Learning a binding surface one mutation at a time

The target is a septum formation-related domain-containing protein from Actinomycetes.

Target sequence: MTRCARRRRGPAAALAALLVGTALSACSGSSDSASVSVFSVEPGQCFQAPSTVQAELSSLTRVPCSKPHTREAYANVGYAAPDGSSGGAYPGSDALTAFANGACAQRYAGYVGVDYLDSSLFFTFLFPSARSWQSDDDRKIICFVTTTGAKLTASVKGSKK

Starting binder sequence: MIETINPSKAGGGYTLSITILPDEDGVRFDVLVDETAREFSSLEEMLEYLRDYFSEEDIEKIREVVEEFLQ

Predicted structure:
Amino acid sequence: MTRCARRRRGPAAALAALLVGTALSACSGSSDSASVSVFSVEPGQCFQAPSTVQAELSSLTRVPCSKPHTREAYANVGYAAPDGSSGGAYPGSDALTAFANGACAQRYAGYVGVDYLDSSLFFTFLFPSARSWQSDDDRKIICFVTTTGAKLTASVKGSKK
Amino acid sequence: MIETINPSKAGGGYTLSITILPDEDGVRFDVLVDETAREFSSLEEMLEYLRDYFSEEDIEKIREVVEEFLQ
Repeated sequence: MTRCARRRRGPAAALAALLVGTALSACSGSSDSASVSVFSVEPGQCFQAPSTVQAELSSLTRVPCSKPHTREAYANVGYAAPDGSSGGAYPGSDALTAFANGACAQRYAGYVGVDYLDSSLFFTFLFPSARSWQSDDDRKIICFVTTTGAKLTASVKGSKK
Repeated sequence: MIETINPSKAGGGYTLSITILPDEDGVRFDVLVDETAREFSSLEEMLEYLRDYFSEEDIEKIREVVEEFLQ
């Protein structure tokens, strides 16, 4: 589905188009989605699951939270080593995973409204690869609420689900 | 960036992270239980390993979450 329905303030009305005499209504309802950089993700935004298993994600498909989705971002957290530094050598995926688990679990209840262990939902996270750490100066952990496959059609913020 | 799942709701005190990555003939499961890392090429082998840490109820939930990521 490609073309939009005419907007009411659209060139309605415009002059030239009026004389065609027909409303070629077009909608782009399916264009409610957009591919966005993983680095632009903000809490509250909703996304489709990646379409394939990938070694690394550089983009996600953002959708309105009212449309089917299985990812909702709820936190962005800067990595900090145990000594408080964040600019050193790549910590390794095990260290980043451990940090992200703690950071995302700790922030879950404040977003969803129930403790993670009492929730019917789950979380995933994104963390830096060695490549993005070095090439993109990536120090970010991004936490998402996810499901066991059921599509959500609303934000889970405050939902207590 | 790399995506990792935390599929555990267990009250046993273990933190579980699963990263699913492409591999030669399918996928690889990189599994972290607290500080212990393991790799598996099979969902069932991974779940059998996890039975040392999690109840069958938790294993069922872990399977459901992971299977969604596999399709």

Every structure described here, and every gain, loss or neutral effect, is a computational estimate and not a measurement.

Take the starting binder as our template, the running best against which each mutant is compared. I'm curious what you think: do E68I and F69D together leave the target bound more firmly than the template does?

Result: No, much less firmly, by prediction. Both positions lie on the binder's second helix. In the template, E68 rests against the target's T148 and G149, while F69 covers R71 and T124. For the mutant, the model cannot settle on a way of docking. A likely factor is that aspartate lacks the broad aromatic face of F69, but the two mutations came together, so neither can be blamed alone. The template stays.

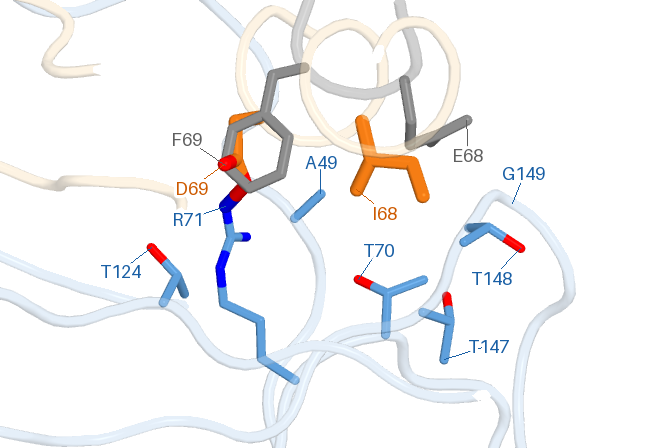
Close-up of E68I and F69D on the binder, old side chains in gray and new ones in orange, with the target's A49, T70, R71, T124, T147, T148 and G149 in blue. The close-ups each come from a single predicted structure, whose polar contacts are dashed; a bond that most other predictions lack is treated as absent in the text.

Next, I2R on the binder's first strand, together with A10P in a loop. Do they help or hurt?

Result: Predicted to hurt, badly. I2 lies along the target's F127 and S129, and its backbone pairs with the backbone of F127. A10 has no lasting contact with the target. The mutant has no dependable modelled pose. Arginine puts a charge where a greasy side chain met an aromatic ring, which may be costly, though A10P could also contribute. The template is unchanged.

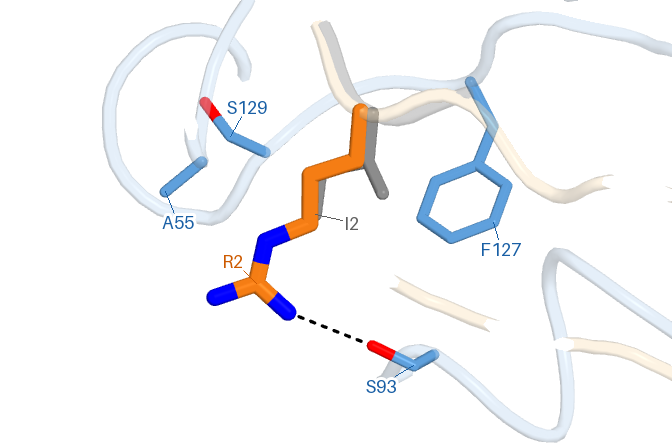
Close-up of I2R on the binder, with the target's A55, S93, F127 and S129.

Imagine a version of this binder that differs from the template only by E64T and V65T, neighbors on the second helix. How would its affinity for the target compare?

Result: Far lower predicted affinity than the template. E64 leans on the target's T148, and V65 touches both T148 and F122. With two threonines, the model loses its grip on where the binder sits. Threonine is more polar than valine, so it is probably a poorer partner for F122, but this pair does not separate the two positions. The template carries on as before.

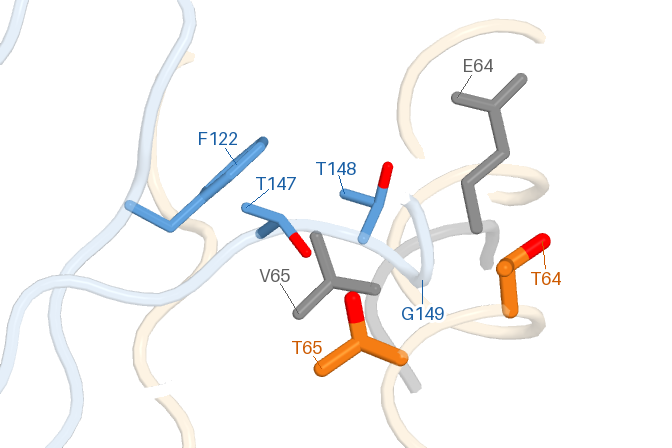
Close-up of V65T and E64T on the binder, with the target's F122, T147, T148 and G149.

Now a single mutation at the very first residue, M1S. Is this mutant predicted to hold the target more firmly than the template does?

Result: No, far less firmly, by prediction. M1 is a busy residue. Its side chain reaches V38, F39, L126, F127, D138, K140 and I142 of the target, and its backbone hydrogen-bonds to E56 and L57. The serine mutant gives no trustworthy docked structure. Serine is small and polar, so it probably cannot fill the space that methionine occupies among those nonpolar side chains. The template keeps M1.

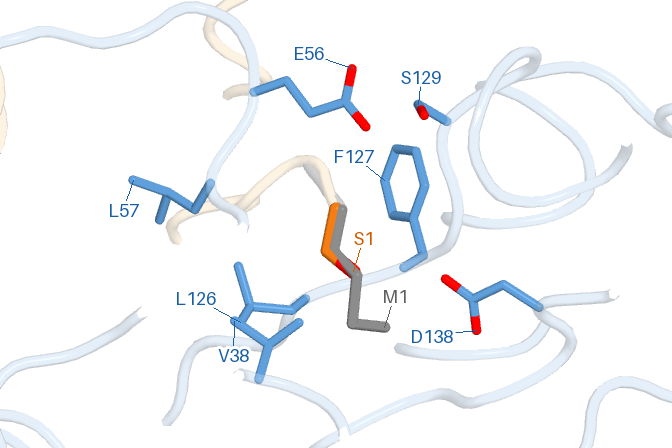
Close-up of M1S on the binder, with the target's V38, E56, L57, L126, F127, S129 and D138.

Consider I5M on the first strand with P22Y on the second. Do they help or hurt?

Result: Predicted to hurt, by a large margin. I5 touches the target's T124, and P22 sits against V53, Q54 and A55. Both replacements are still largely nonpolar, yet the model no longer places the binder reliably. The contacts do not explain so large a drop, and the pair leaves open which mutation matters more. The template stands.

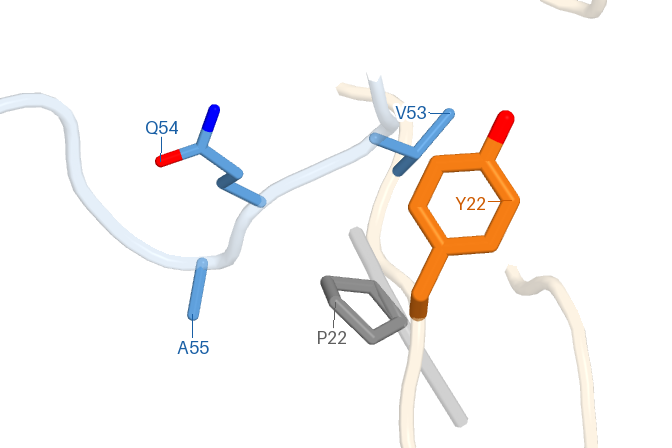
Close-up of P22Y on the binder, laid onto the template's pose, with the target's V53, Q54 and A55.

Back to position 2, with a gentler change. Imagine a mutant that differs from the template only by I2T. How would its affinity compare?

Result: Much lower predicted affinity. This time the mutation is alone, so the loss belongs to it. I2 contacts the target's F127 and S129, and the mutant has no clear pose. Threonine is smaller and more polar than isoleucine, so it likely gives F127 a weaker nonpolar partner. That reading also suits I2R. The template keeps I2.

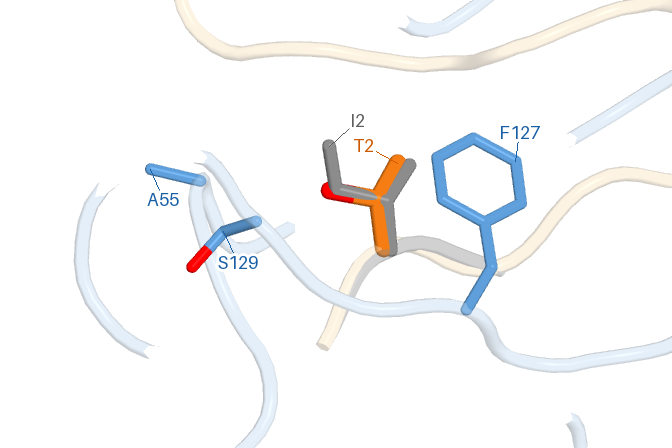
Close-up of I2T on the binder, with the target's A55, F127 and S129.

Now L21M on the second strand with E35N in a loop. I'd like your view: does this mutant hold the target more firmly than the template?

Result: Yes, more firmly, by prediction. Yet look at the contacts. L21 touches the target's A55, and so does M21. Neither E35 nor N35 has a steady contact with the target. One nonpolar side chain has replaced another, and a negative charge has gone from a residue off the interface, but nothing in the contacts explains the gain or divides it between the two. Both mutations enter the template.

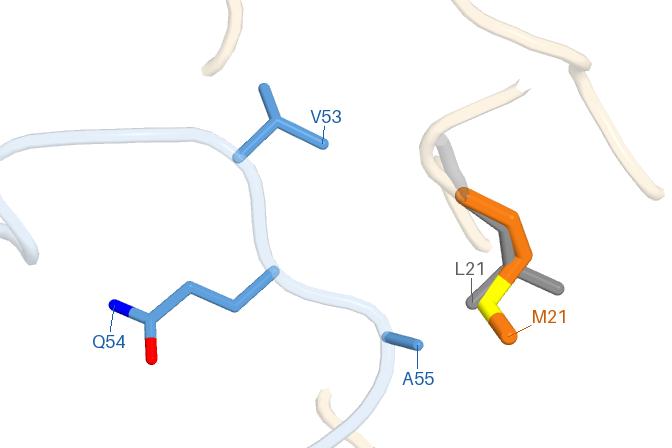
Close-up of L21M on the binder, with the target's V53, Q54 and A55.

With that new template, try A10L in the loop after the first strand. Does it help or hurt?

Result: Predicted to hurt. A10 only grazes the target's L117, whereas L10 settles against F122. A larger nonpolar side chain beside an aromatic ring sounds favorable, so the added contact does not explain the decline. It is a useful warning that a new contact need not mean a better prediction. The template keeps A10.

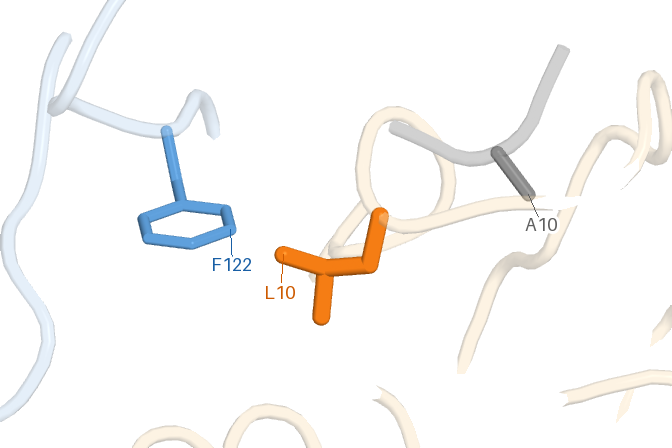
Close-up of A10L on the binder, with the target's F122.

Imagine a mutant that differs from the template only by T4S, on the first strand, and T15I, in a loop. How would its affinity compare?

Result: Lower predicted affinity than the template. S4 keeps the backbone pairing with the target's F125 and still touches F125 and F127. I15 contacts N101, just as T15 did. What disappears is a hydrogen bond from the binder's S17 to N101, while E3 gains a contact with T124. The lost bond may contribute to the decline, but the pair does not tell us which mutation is responsible. The template is unchanged.

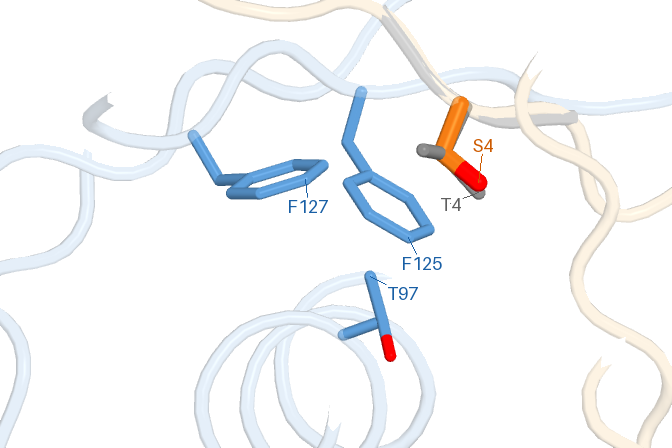
Close-up of T4S on the binder, with the target's T97, F125 and F127.

What about T15I by itself? I'm curious whether you expect this mutant to bind the target more firmly than the template.

Result: No, far less firmly, by prediction. T15 touches the target's N101, and with isoleucine there alone the model finds no convincing arrangement. Isoleucine cannot hydrogen-bond through its side chain, but T15 was not making such a bond to the target, so the contacts leave the size of the loss unexplained. Alongside T4S, the same mutation kept a modelled interface, so its effect appears to depend on its surroundings. T15 stays in the template.

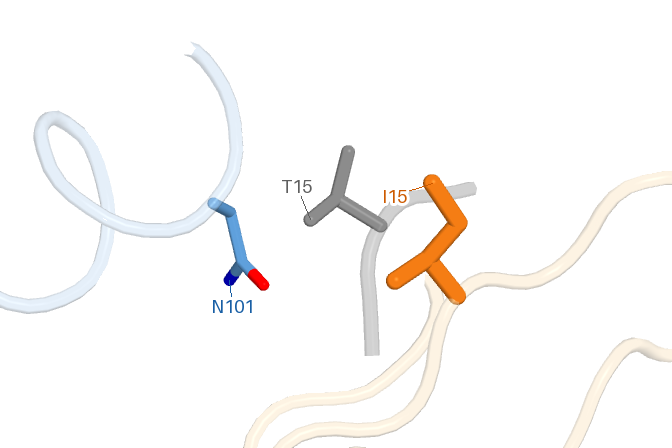
Close-up of T15I on the binder, with the target's N101.

Keep T15I and add E64R on the second helix. Does the pair help or hurt?

Result: Predicted to hurt, again severely. T15 meets the target's N101 and E64 meets T148, but the mutant has no credible docked pose. T15I alone already gave that outcome, so this mutant says little about E64R itself, only that reversing the charge at position 64 does not rescue the prediction. The template remains as it was.

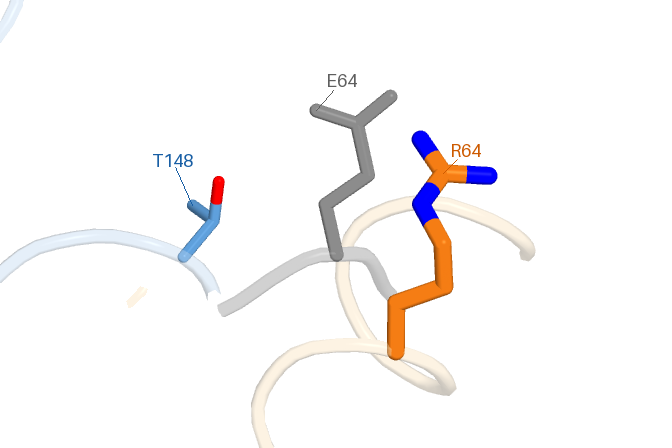
Close-up of E64R on the binder, with the target's T148.

Imagine a mutant that differs from the template only by P7L, in the loop just after the first strand. How would its affinity compare?

Result: Higher predicted affinity than the template. P7 scarcely reaches the target's F122, while L7 lies firmly against it. E3 also gains a contact with T124, although T15 loses its contact with N101 and L32 its contact with T97. The likely benefit is the longer, flexible nonpolar side chain against an aromatic ring. P7L joins the template.

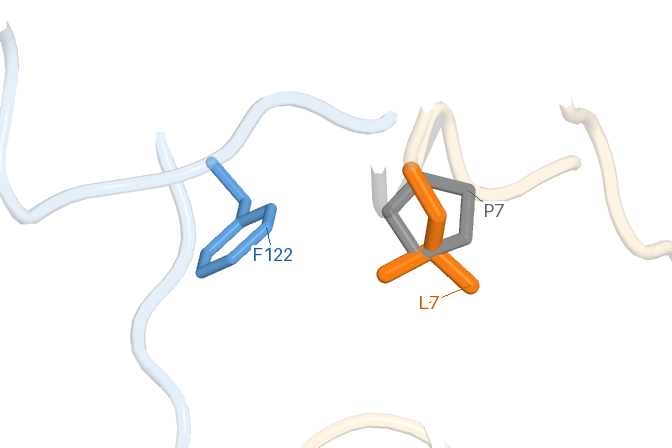
Close-up of P7L on the binder, with the target's F122.

Return to the second helix with E64L and F69Y. Does this mutant hold the target more firmly than the template?

Result: No, less firmly, by prediction. L64 makes a fuller contact with the target's T148 than E64 did. Y69 still touches R71 and T124, and it adds hydrogen bonds to R71 and T146. On paper the interface looks richer, so the contacts do not account for the decline, and the pair does not show which mutation drives it. The template keeps E64 and F69.

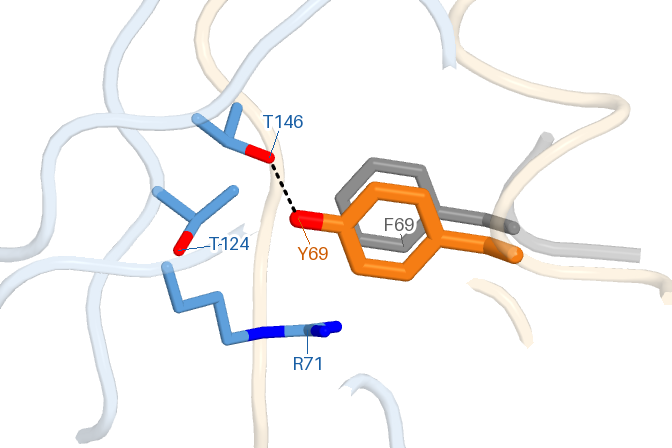
Close-up of F69Y on the binder, with the target's R71, T124 and T146.

Here is A10L again, now on a template that carries L7. Does it help or hurt?

Result: Predicted to help. A10 has no steady contact with the target, while L10 rests on F122, at the cost of the backbone hydrogen bond from M1 to E56. L10 touched F122 in the earlier attempt too, and there the prediction fell. The two templates differ only at position 7, so the benefit depends on L7. Perhaps two leucines cover this aromatic patch better together. A10L is carried forward.

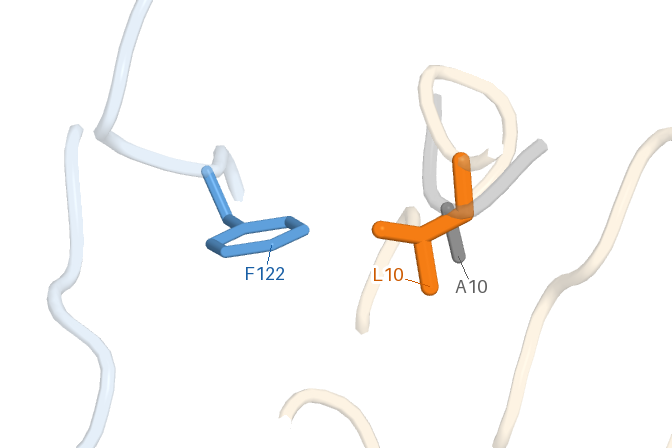
Close-up of A10L on the binder, with the target's F122.

Imagine a mutant that differs from the template only by E3P, on the first strand. How would its affinity compare?

Result: Comparable predicted affinity, roughly unchanged. That may surprise you, because E3 forms a salt bridge with the target's R71 and a hydrogen bond to T124, and proline can do neither. P3 still touches L57 and L126. Elsewhere, M1 regains its backbone hydrogen bond to E56 and K9 reaches S119, while I20 loses V53 and M21 loses A55. Perhaps these shifts offset one another. With no clear gain, the template keeps E3.

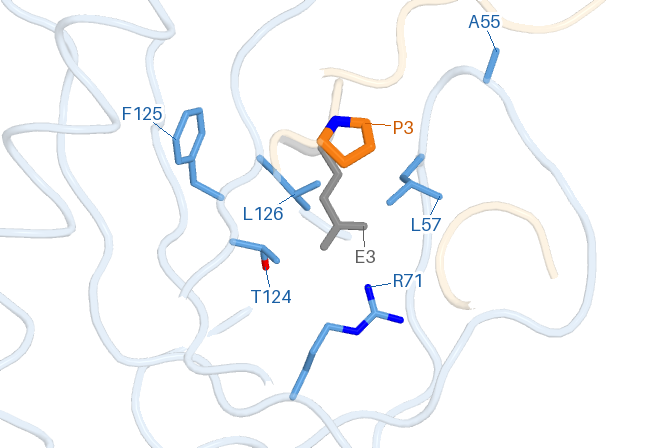
Close-up of E3P on the binder, with the target's A55, L57, R71, T124, F125 and L126.

T4S and T15I return as a pair, on a template that now has L7 and L10. Would you expect this mutant to hold the target more firmly?

Result: Yes, more firmly, by prediction. S4 keeps its backbone pairing and its contact with the target's F125. I15 now touches N101, which T15 had not been doing in this template. M1 regains its backbone bond to E56, and P22 and L32 touch V53 and T97. Against that, E3 loses its hydrogen bond to T124. The same pair lowered the prediction before P7L and A10L were present, so context matters, and neither partner can claim the gain. Both mutations enter the template.

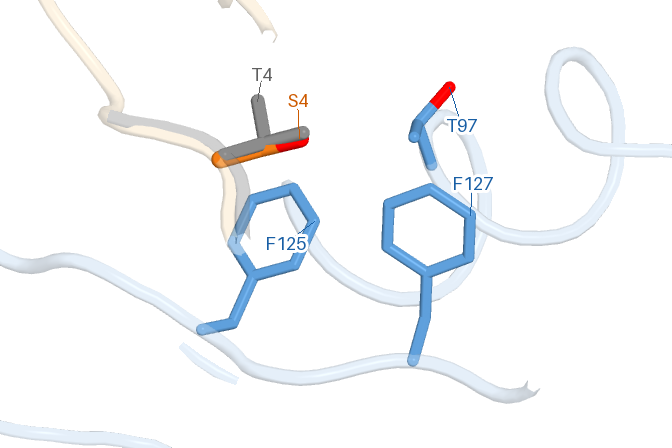
Close-up of T4S on the binder, with the target's T97, F125 and F127.

Consider K9R, in the loop between the two leucines. Does it help or hurt?

Result: Neither, by prediction. The side chain of K9 hydrogen-bonds to the backbone of the target's S119 and L121 and lies against Y116, L117 and F122. R9 keeps these contacts and adds S120, in both contact and hydrogen bonding. Both residues are long and positively charged, which probably explains why they are interchangeable here. The template keeps K9.

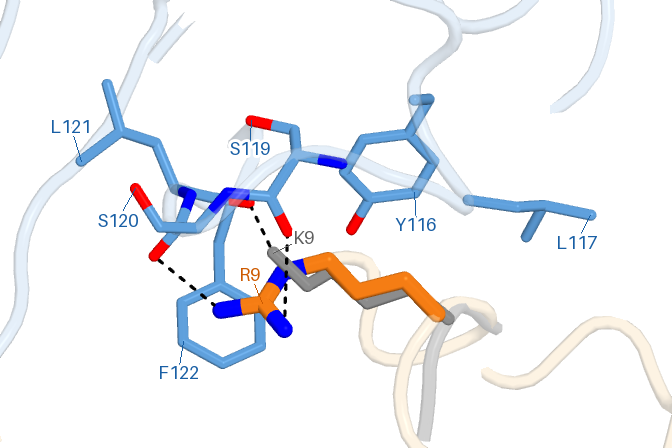
Close-up of K9R on the binder, with the target's Y116, L117, S119, S120, L121 and F122.

The overall best design is therefore the template carrying T4S, P7L, A10L, T15I, L21M and E35N, predicted to be far better than the starting binder.

Final binder sequence: MIESINLSKLGGGYILSITIMPDEDGVRFDVLVDNTAREFSSLEEMLEYLRDYFSEEDIEKIREVVEEFLQ

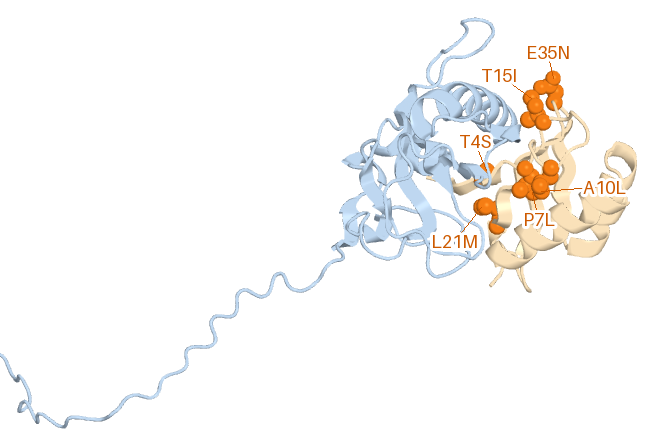
The whole final complex, with the target in pale blue, the binder in pale orange and the side chains that differ from the start as orange spheres.

So what does this target want from a binder? The predictions favor a first strand that pairs along the target's F123, F125 and F127, with nonpolar side chains at its start. M1 fills a largely greasy site, and I2 covers F127. Serine at 1, and arginine or threonine at 2, are best avoided. At position 4, serine preserves the backbone pairing.

In the loop that follows, the predictions favor leucine at 7 and, once it is there, leucine at 10, both against F122. Between them, position 9 suits a long, positively charged side chain that reaches the backbone of S119 and L121. Isoleucine at 15 is favored only in company: alone it did badly, and with T4S it gained only after both leucines were in place.

On the second helix, keeping V65 and F69 is the cautious choice, since every mutant that altered them scored worse, though always with a second mutation present. Methionine at 21 belongs to a favorable pair, its own share unknown. The salt bridge from E3 to R71 looks dispensable, at least when proline replaces E3. And adding contacts is no guarantee: A10L and E64L with F69Y both gained some and still fell in the predictions, so test a promising mutation again when its neighbors change.